# Substitutions in a minibinder against Pedobacter SlyB

A lysine stood at the edge of an alanine-rich helical surface on the target, the SlyB protein of Pedobacter, and a 72-residue minibinder was modelled against that surface. All structures and binding effects here were predictions, and experiments might show something different.

Target sequence: MIKRIAFITGASVLLAACSPKTTNPDILKLEKQEQVLSLTSKVNSLKLDLEKELVKIQELSKQVETVNEDVSKSSKEAKSISDDLSNNPGDTKLSSKADRAAKAAARDAKKARKLNDALNKSNKKVESLQKEIEKTQQELNTLDQKVDFVPTQEAK

Starting binder sequence: SLREMLRIIKQVIDRLEEAIESLKKSPGGDSPEGQELIAQIYEILAELYLIFAEVAKEEAAEQRRRRRRRRR

Co-folded model of the target and the binder:
């Protein structure tokens, strides 16, 4: 089984190296078939990339939901302590507590920014992959019709 | 004064929190772009909380120095 896969790959390389760009019907048919296989492989690769990106989006969405909740909570705590401190600015215990709460909010906000940016980039990549799949599939559909009906070898 | 600084920082914090709530209620707030903007505002808020705590520490230290002079 493994040797058969390697053999098929090797055969494709040889055909490409020997193909003249002429009206030979047998060579033209094999070139069209090679184009169909190439586009099919490209569509499959793009669909695999799309599925991987969709899984990544699911994981990022869960992380974003968690970190958005975390930053909302830590920011509210930092605000509450800051409000208390504004009423008692000389209180050193409140000042230390405010510093720790602000640092916690900063860490959460930075994490939220990074994860939201990553999710946004992945969403844009999905859009790009979907457009490229659609375009490649249209090319394949047009070429596949011609391959199935490239009986110019019948030469009439 | 340090107290006036604390008051100004609190006013800016309040305005930024109002911006977050407005974005959350807007139609674009749930979009990835809206959520990224909200996260940016939280980053700015966190910096303001850090500055607020630093200024408050300086005021507390100044008040402590004044109390020590009065006791002596």
């Amino acid at each position: 089984m493994i040797k058969r896969i390697a053999f098929i790959t090797g055969a494709s390389v040889l055909l490409a190296a020997c193909s003249p760009k002429t009206t030979n019907p047998d060579i033209l048919k094999l070139e069209k078939q090679e184009q169909v296989l190439s586009l099919t492989s490209k569509v499959n690769s793009l669909k695999l990339d799309l599925e991987k990106e969709l899984v990544k989006i699911q994981e990022l969405s869960k992380q974003v939901e968690t970190v958005n909740e975390d930053v909302s909570k830590s920011s509210k705590e930092a605000k509450s302590i800051s409000d208390d401190l504004s009423n008692n600015p000389g209180d050193t215990k409140l000042s230390s507590k405010a510093d720790r709460a602000a640092k916690a909010a900063a860490r959460d906000a930075k994490k939220a920014r990074k994860l939201n940016d990553a999710l946004n980039k992945s969403n844009k990549k999905v859009e790009s992959l979907q457009k490229e799949i659609e375009k490649t599939q249209q090319e394949l559909n047009t070429l596949d019709q011609k391959v199935d009906f490239v009986p110019t070898q019948e030469a009439k | 004064s340090l107290r006036e600084m604390l008051r100004i920082i609190k006013q800016v914090i309040d305005r930024l929190e109002e911006a977050i709530e407005s974005l959350k209620k807007s139609p674009g707030g749930d979009s990835p772009e809206g959520q990224e903007l909200i996260a940016q505002i939280y980053e700015i808020l966190a910096e303001l909380y850090l500055i607020f705590a630093e200024v408050a520490k300086e005021e507390a230290a100044e008040q402590r120095r004044r109390r020590r002079r009065r006791r002596r």

In the starting model, the binder's second helix lay along the target's alanines, while its first helix formed salt bridges with that lysine, Lys79, and with Asp83. Below, residues numbered 68 or higher belong to the target, and the rest to the binder. Each variant was built from, and compared with, the best design so far, called the incumbent.

## p.Ala39Arg and p.Glu59Arg

Binder Ala39 rested against target Ala112 and Arg113, and Glu59 grazed Pro89. With both changed to arginine, predicted affinity worsened. Arg39 hydrogen-bonded to Asn116 and Arg59 lay against Pro89, but the Glu17–Lys79 salt bridge and the Gln35–Asn68 hydrogen bond disappeared. Neither substitution could be blamed individually.

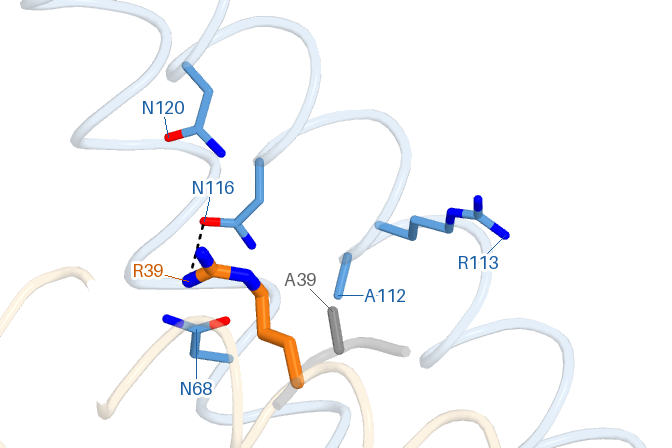
The p.Ala39Arg site near Ala112, Arg113 and Asn116, with the old side chain gray, the new one orange and target residues blue. Dashes in these pictures mark polar contacts in a single prediction; the text follows the consensus of the predictions, so the two can differ.

## p.Arg3Gly and p.Lys10Asn

Binder Arg3 brushed Pro89, and Lys10 formed the salt bridge with Asp83. In the calculations, this pair of substitutions appeared to compromise binding. Gly3 made no lasting contact, and Asn10 hydrogen-bonded to Ser86, perhaps a poor exchange for a charge pair.

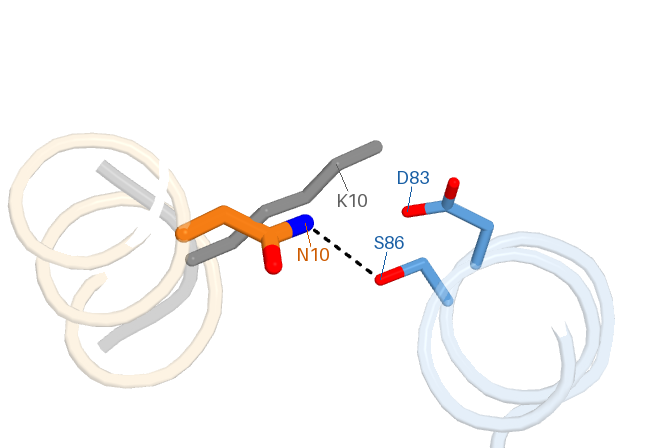
The p.Lys10Asn site with target Asp83 and Ser86.

## p.Lys10Ala

This variant changed only Lys10, the partner of target Asp83. The binder was predicted to grip the target less well. Alanine made no steady contact, so both replacements at this position suggested that a long, positive side chain was useful opposite the aspartate.

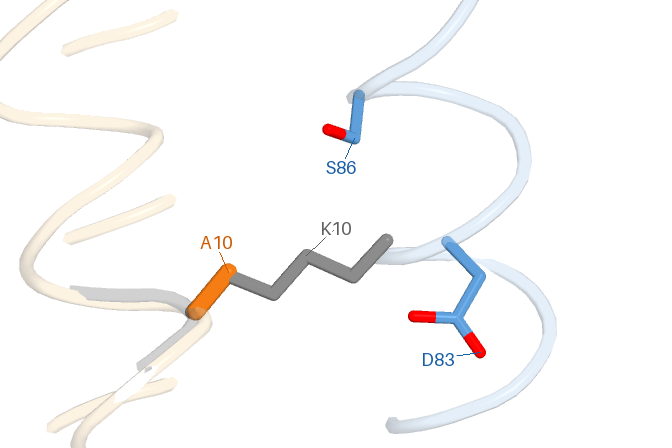
The p.Lys10Ala site with target Asp83 and Ser86.

## p.Ala46Asp and p.Lys57His

Binder Ala46 sat against Ala105 and Ala106, while Lys57 only skimmed Ser95. The model indicated that the substitutions greatly weakened the interface. No reliable binding arrangement emerged. Burying a carboxylate against methyl groups would cost it its water without supplying a partner, although a contribution from His57 could not be excluded.

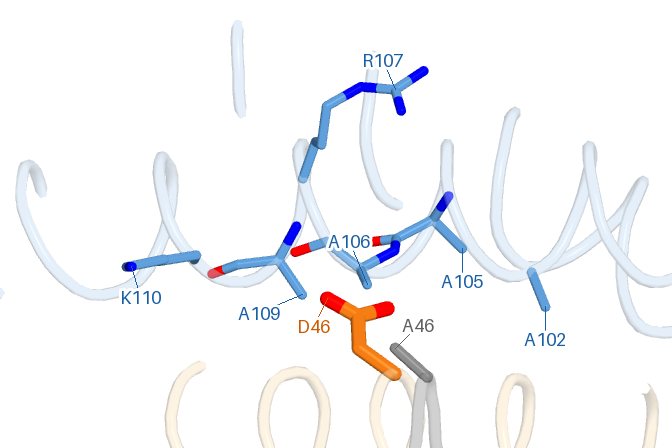
The p.Ala46Asp variant laid onto the incumbent's pose, near target Ala105, Ala106 and Ala109.

## p.Leu6Ile and p.Pro32Met

Binder Leu6 lightly touched Pro89, and Pro32 lay against Asn120. Computed affinity fell when both were replaced. Met32 reached Asn123 as well as Asn120, but Ile6 had no steady contact. The Glu17 salt bridge and the Phe52–Leu85 packing were among the losses elsewhere, which may have outweighed the gain at the periphery.

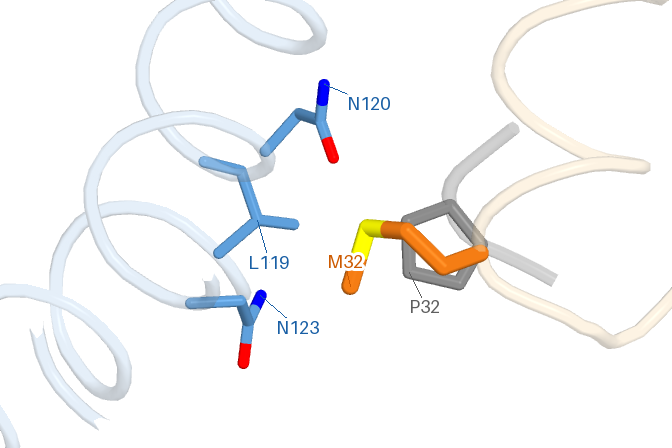
The p.Pro32Met site with target Leu119, Asn120 and Asn123.

## p.Leu45Gln

Binder Leu45 made only glancing contact with Ser75. Glutamine appeared neutral for predicted binding. Its amide hydrogen-bonded to the serine and Tyr49 gained contact with Ser82, while Glu17 parted from Lys79. These changes may have roughly cancelled.

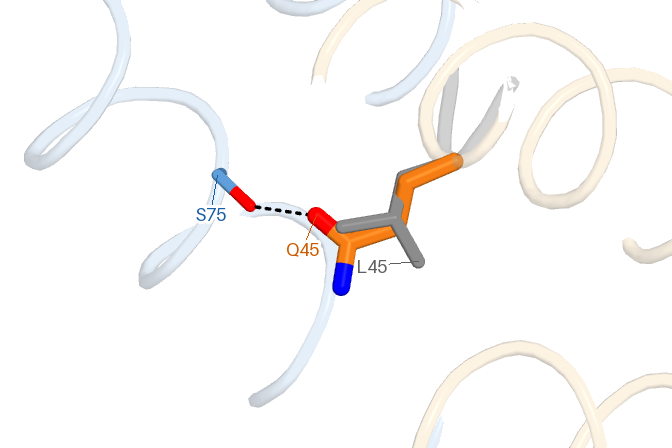
The p.Leu45Gln site with target Ser75.

## p.Tyr42Arg

The ring of binder Tyr42 covered Val71 and Ser75. With arginine there, the binder was expected to hold the target more weakly. Arg42 kept only the Val71 contact, and the Ala39–Ala112 and Ala46–Ala105 contacts and the Glu17 salt bridge were lost. A flexible, charged chain probably covered this patch less well than a flat ring.

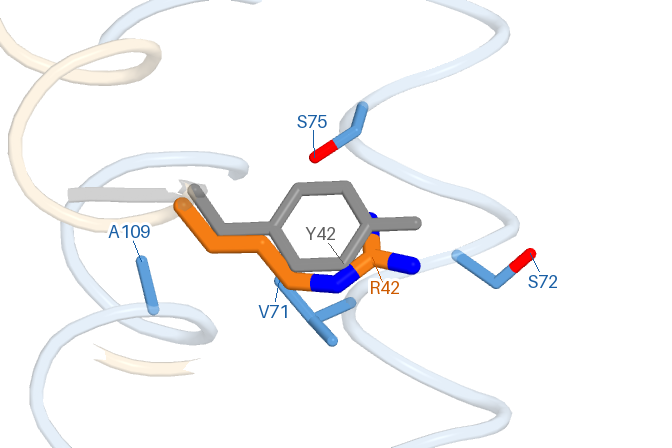
The p.Tyr42Arg site with target Val71, Ser72, Ser75 and Ala109.

## p.Gln40Glu

Binder Gln40 leaned on Arg113. In the model, glutamate left the strength of the interface essentially intact. Despite its complementary charge, Glu40 made no steady target contact, suggesting that this position contributed little.

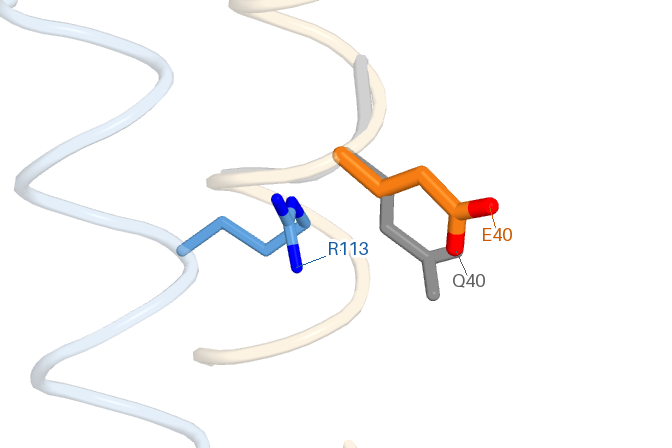
The p.Gln40Glu site with target Arg113.

## p.Ala56Leu

Binder Ala56 nestled against Leu85. Predicted affinity declined with leucine. The larger side chain touched both Leu85 and Ser86, but the Tyr49–Ala102, Leu50–Lys103 and Phe52–Leu85 contacts vanished. The added bulk seemed to prop the surfaces apart.

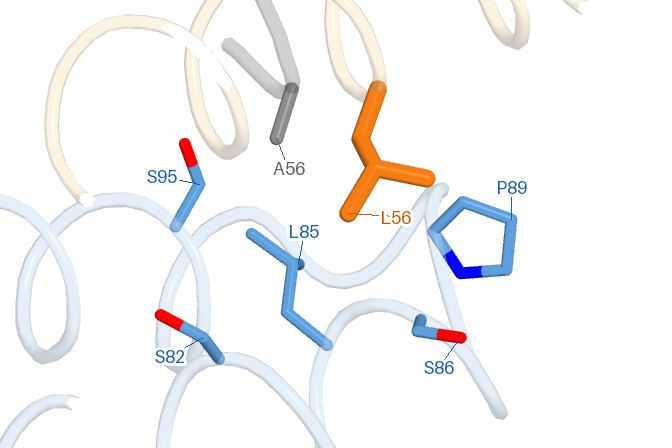
The p.Ala56Leu site with target Leu85, Ser86 and Pro89.

## p.Glu17Lys

Binder Glu17 lay against Lys79 and formed a salt bridge with it. Reversing the charge appeared to compromise modelled binding severely. The variant could not be placed on the target with confidence. Because p.Leu45Gln had lost this bridge without evident cost, repulsion between the lysines was a likelier cause than the missing bridge alone.

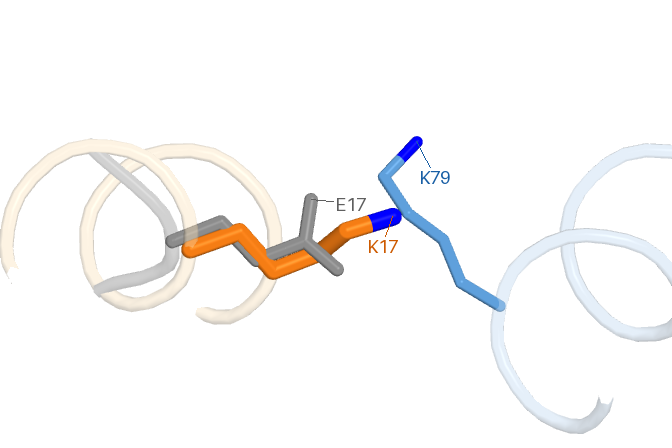
The p.Glu17Lys variant laid onto the incumbent's pose, beside target Lys79.

## p.Leu6Met

Binder Leu6, at the fringe of Pro89, was now changed alone. With methionine, the binder was predicted to grip the target better, and this variant became the incumbent. Met6 lightly touched Ser86 as well as Pro89. An unbranched chain may have reached the target's loop more easily, though such faint contacts hardly explained the gain.

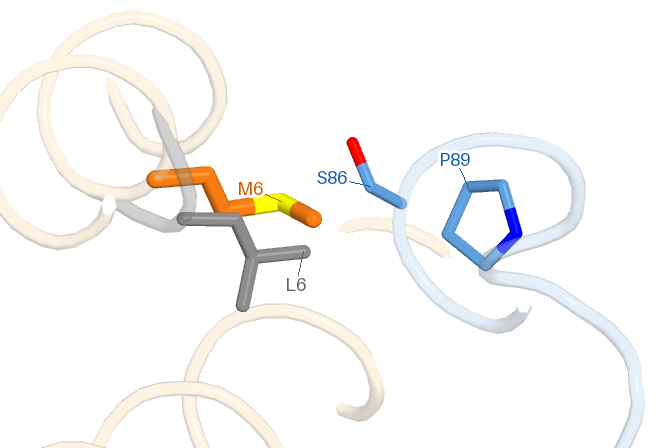
The p.Leu6Met site with target Ser86 and Pro89.

## p.Tyr42Arg with Met6 present

Binder Tyr42, still lying on Val71 and Ser75, was again replaced by arginine. The model indicated a much weaker interface. The binder shifted on the target, Arg42 retained only Val71, and the Glu17 salt bridge and Ala46–Ala105 contact were lost again. The ring may have helped to seat the whole helix.

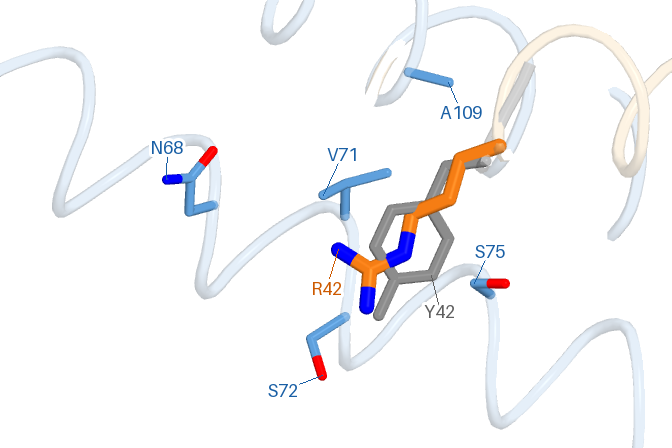
The p.Tyr42Arg site in the Met6 design, with target Val71, Ser72 and Ser75.

## p.Gln35Thr and p.Leu45Gln

Binder Gln35 hydrogen-bonded to Asn68, and Leu45 grazed Ser75. Predicted affinity worsened with the pair. Thr35 bonded to Asn116 instead and Gln45 to Ser75, while Glu17 left Lys79 and Glu36 lost its packing against Asp117. The earlier neutrality of p.Leu45Gln cast suspicion on the threonine, but that comparison involved a different incumbent.

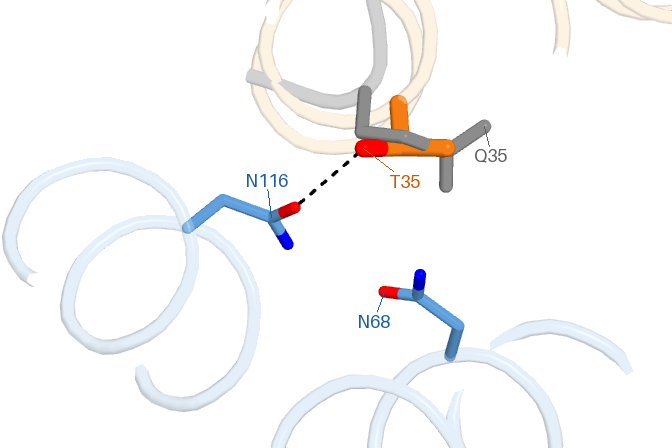
The p.Gln35Thr site with target Asn68 and Asn116.

## p.Tyr42Val

Here valine replaced the binder tyrosine that covered Val71 and Ser75. According to the calculations, it appeared to impair binding. Val42 touched Ala109 instead, and the Gln35–Asn68 and Ala39–Ala112 contacts were among those lost. Since both a long charged residue and a short nonpolar one fell short, the breadth of the ring probably mattered.

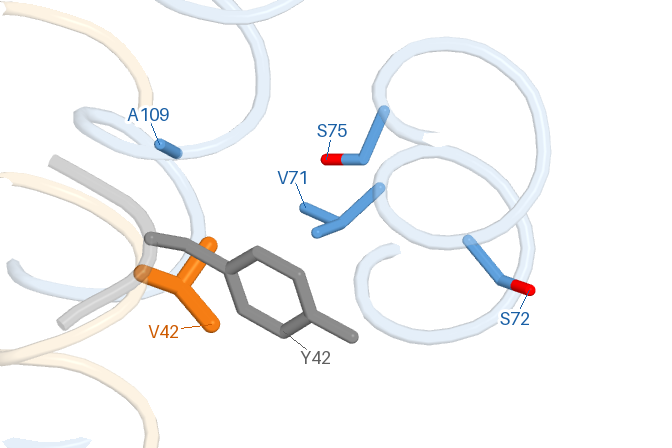
The p.Tyr42Val site with target Val71, Ser75 and Ala109.

## p.Ala46Tyr

Binder Ala46 faced Ala105 and Ala106 at close range. With tyrosine, the binder's predicted grip was far worse, and no dependable pose was found. There was probably no room for a ring where the helices met so closely. The earlier Asp46 variant was also consistent with a need for a small, nonpolar residue.

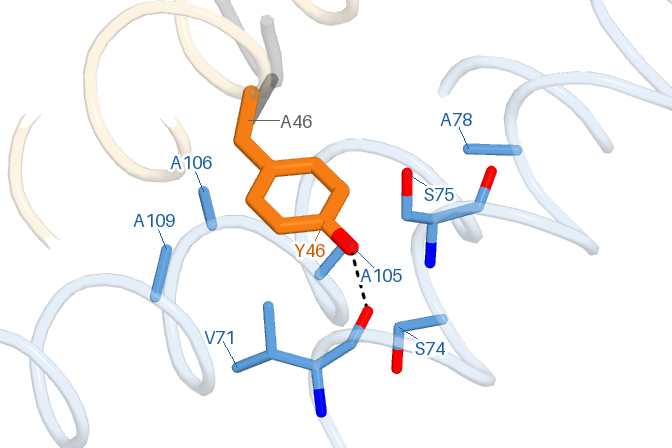
The p.Ala46Tyr site with target Ala78, Ala105, Ala106 and Ala109.

## p.Tyr49Phe and p.Ala56Gly

Binder Tyr49 lay among Ala78, Lys79 and Ala102, and Ala56 touched Leu85. The model indicated that these substitutions strengthened the interface, and both were carried forward. Phe49 kept the ring's contacts and added Ser75, while Gly56 only brushed Leu85, Gly90 and Ser95. Met6 now packed against Leu85, and Lys10 against Asp83 and Ser86. Shedding a hydroxyl and a methyl group may have allowed a closer approach, but their separate contributions were unknown.

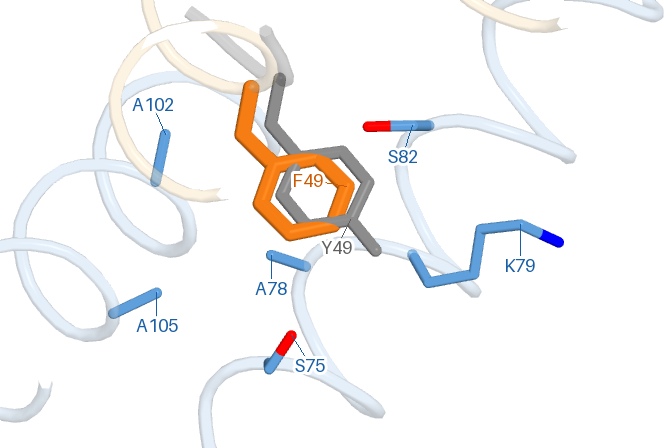
The p.Tyr49Phe site with target Ser75, Ala78, Lys79 and Ala102.

## p.Ala39Arg

Binder Ala39, against Ala112 and Arg113, was this time changed alone. Predicted affinity improved, giving a new incumbent. Arg39 lay along Ala112 and hydrogen-bonded to Asn116. It also brought positive charge near Arg113, perhaps offset by a new salt bridge from Glu36 to that residue. Glu17 exchanged its Lys79 bridge for a hydrogen bond to Ser75, and Gln35 lost its bond to Asn68. The contrast with the first variant could have reflected either the absence of Arg59 or the substitutions adopted since.

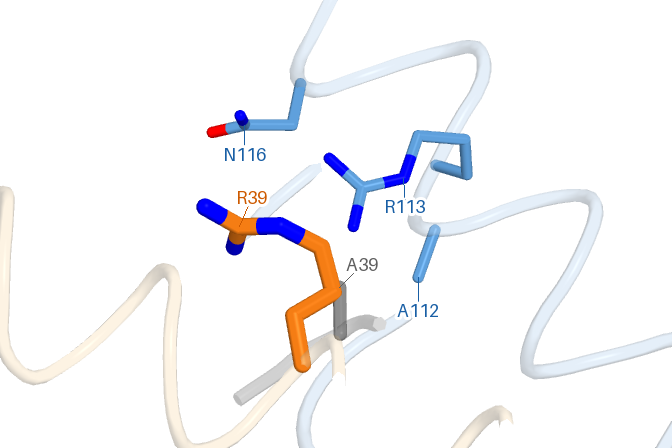
The p.Ala39Arg site with target Ala112, Arg113 and Asn116.

## p.Gln40Glu and p.Glu59Asp

Binder Gln40 now only skimmed Arg113, and Glu59 rested on Pro89. The pair appeared neutral in the binding predictions and was not adopted. Glu40 remained marginal, and Asp59 hydrogen-bonded to the backbone of Gly90. Ala46 regained Ala105, but the Met6–Pro89 and Glu17–Ser75 contacts were lost, plausibly balancing the gains.

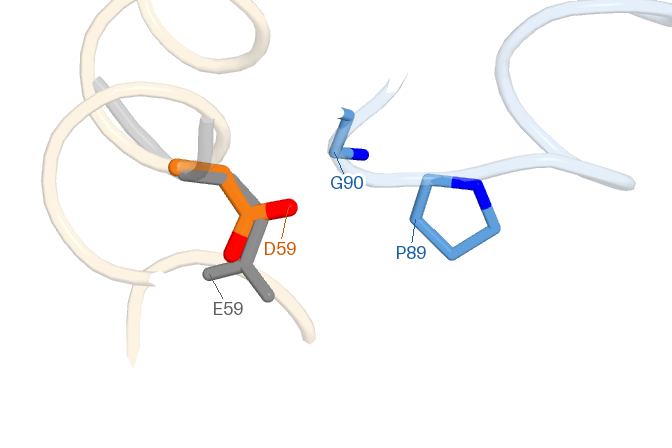
The p.Glu59Asp site with target Pro89 and Gly90.

## p.Phe49Ile and p.Leu50Val

Binder Phe49 spanned Ser75, Ala78, Lys79 and Ala102, while Leu50 lay against Ala102 and Lys103. With both replaced, the binder was expected to hold the target far less well, and no credible complex emerged. Smaller, β-branched residues probably left the center underfilled and suited the helix less well, although the two effects were not separated.

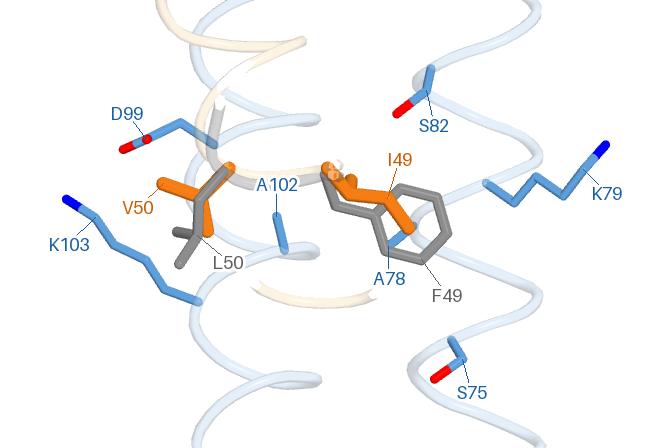
The p.Phe49Ile and p.Leu50Val sites with target Ala78, Lys79, Ala102 and Lys103.

## The resulting design

The best design carried p.Leu6Met, p.Ala39Arg, p.Tyr49Phe and p.Ala56Gly. Its interface was modelled with confidence, and its predicted binding far exceeded that of the starting binder.

Final binder sequence: SLREMMRIIKQVIDRLEEAIESLKKSPGGDSPEGQELIRQIYEILAELFLIFAEVGKEEAAEQRRRRRRRRR

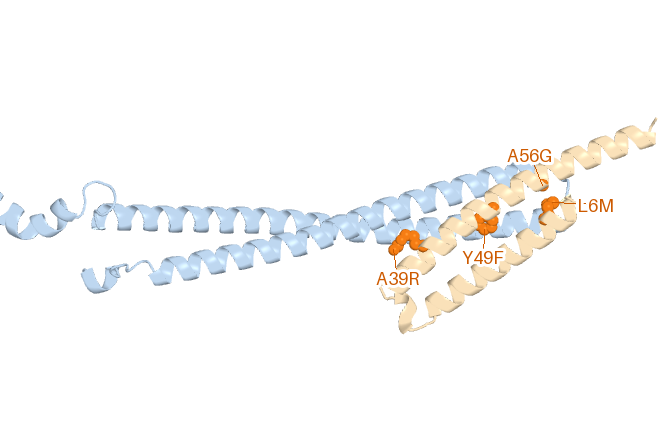
The final complex, with the target pale blue, the binder pale orange and side chains that differ from the start shown as orange spheres.

## What the target wanted from a binder

The predictions favored a closely fitted, largely nonpolar face on the binder's second helix. Aromatic rings suited position 42, over target Val71 and Ser75, and position 49, between Ala78 and Ala102. Leu50, Phe52 and Ala53 completed that face, though none was varied alone. Small residues were preferred at position 46, opposite Ala106, and at position 56, beside Leu85.

Around this core, the predictions favored lysine at binder position 10 for target Asp83 and methionine at position 6 near Leu85 and Pro89. Arginine at position 39, reaching Asn116, helped once the other adopted substitutions were present. In the final model, binder Asp14 paired with Lys79, Glu36 and Glu43 with Arg113, and Lys57 with Asp99. Positions 40 and 45 tolerated the polar replacements tried singly.

The models argued against positive charge at position 17 facing Lys79, bulk at 46 or 56, and loss of the ring at 42. Burying an acid at 46 and shrinking 49 and 50 together also looked unfavorable. A new hydrogen bond or a wider local contact was no guarantee of better predicted binding, particularly when packing elsewhere was lost.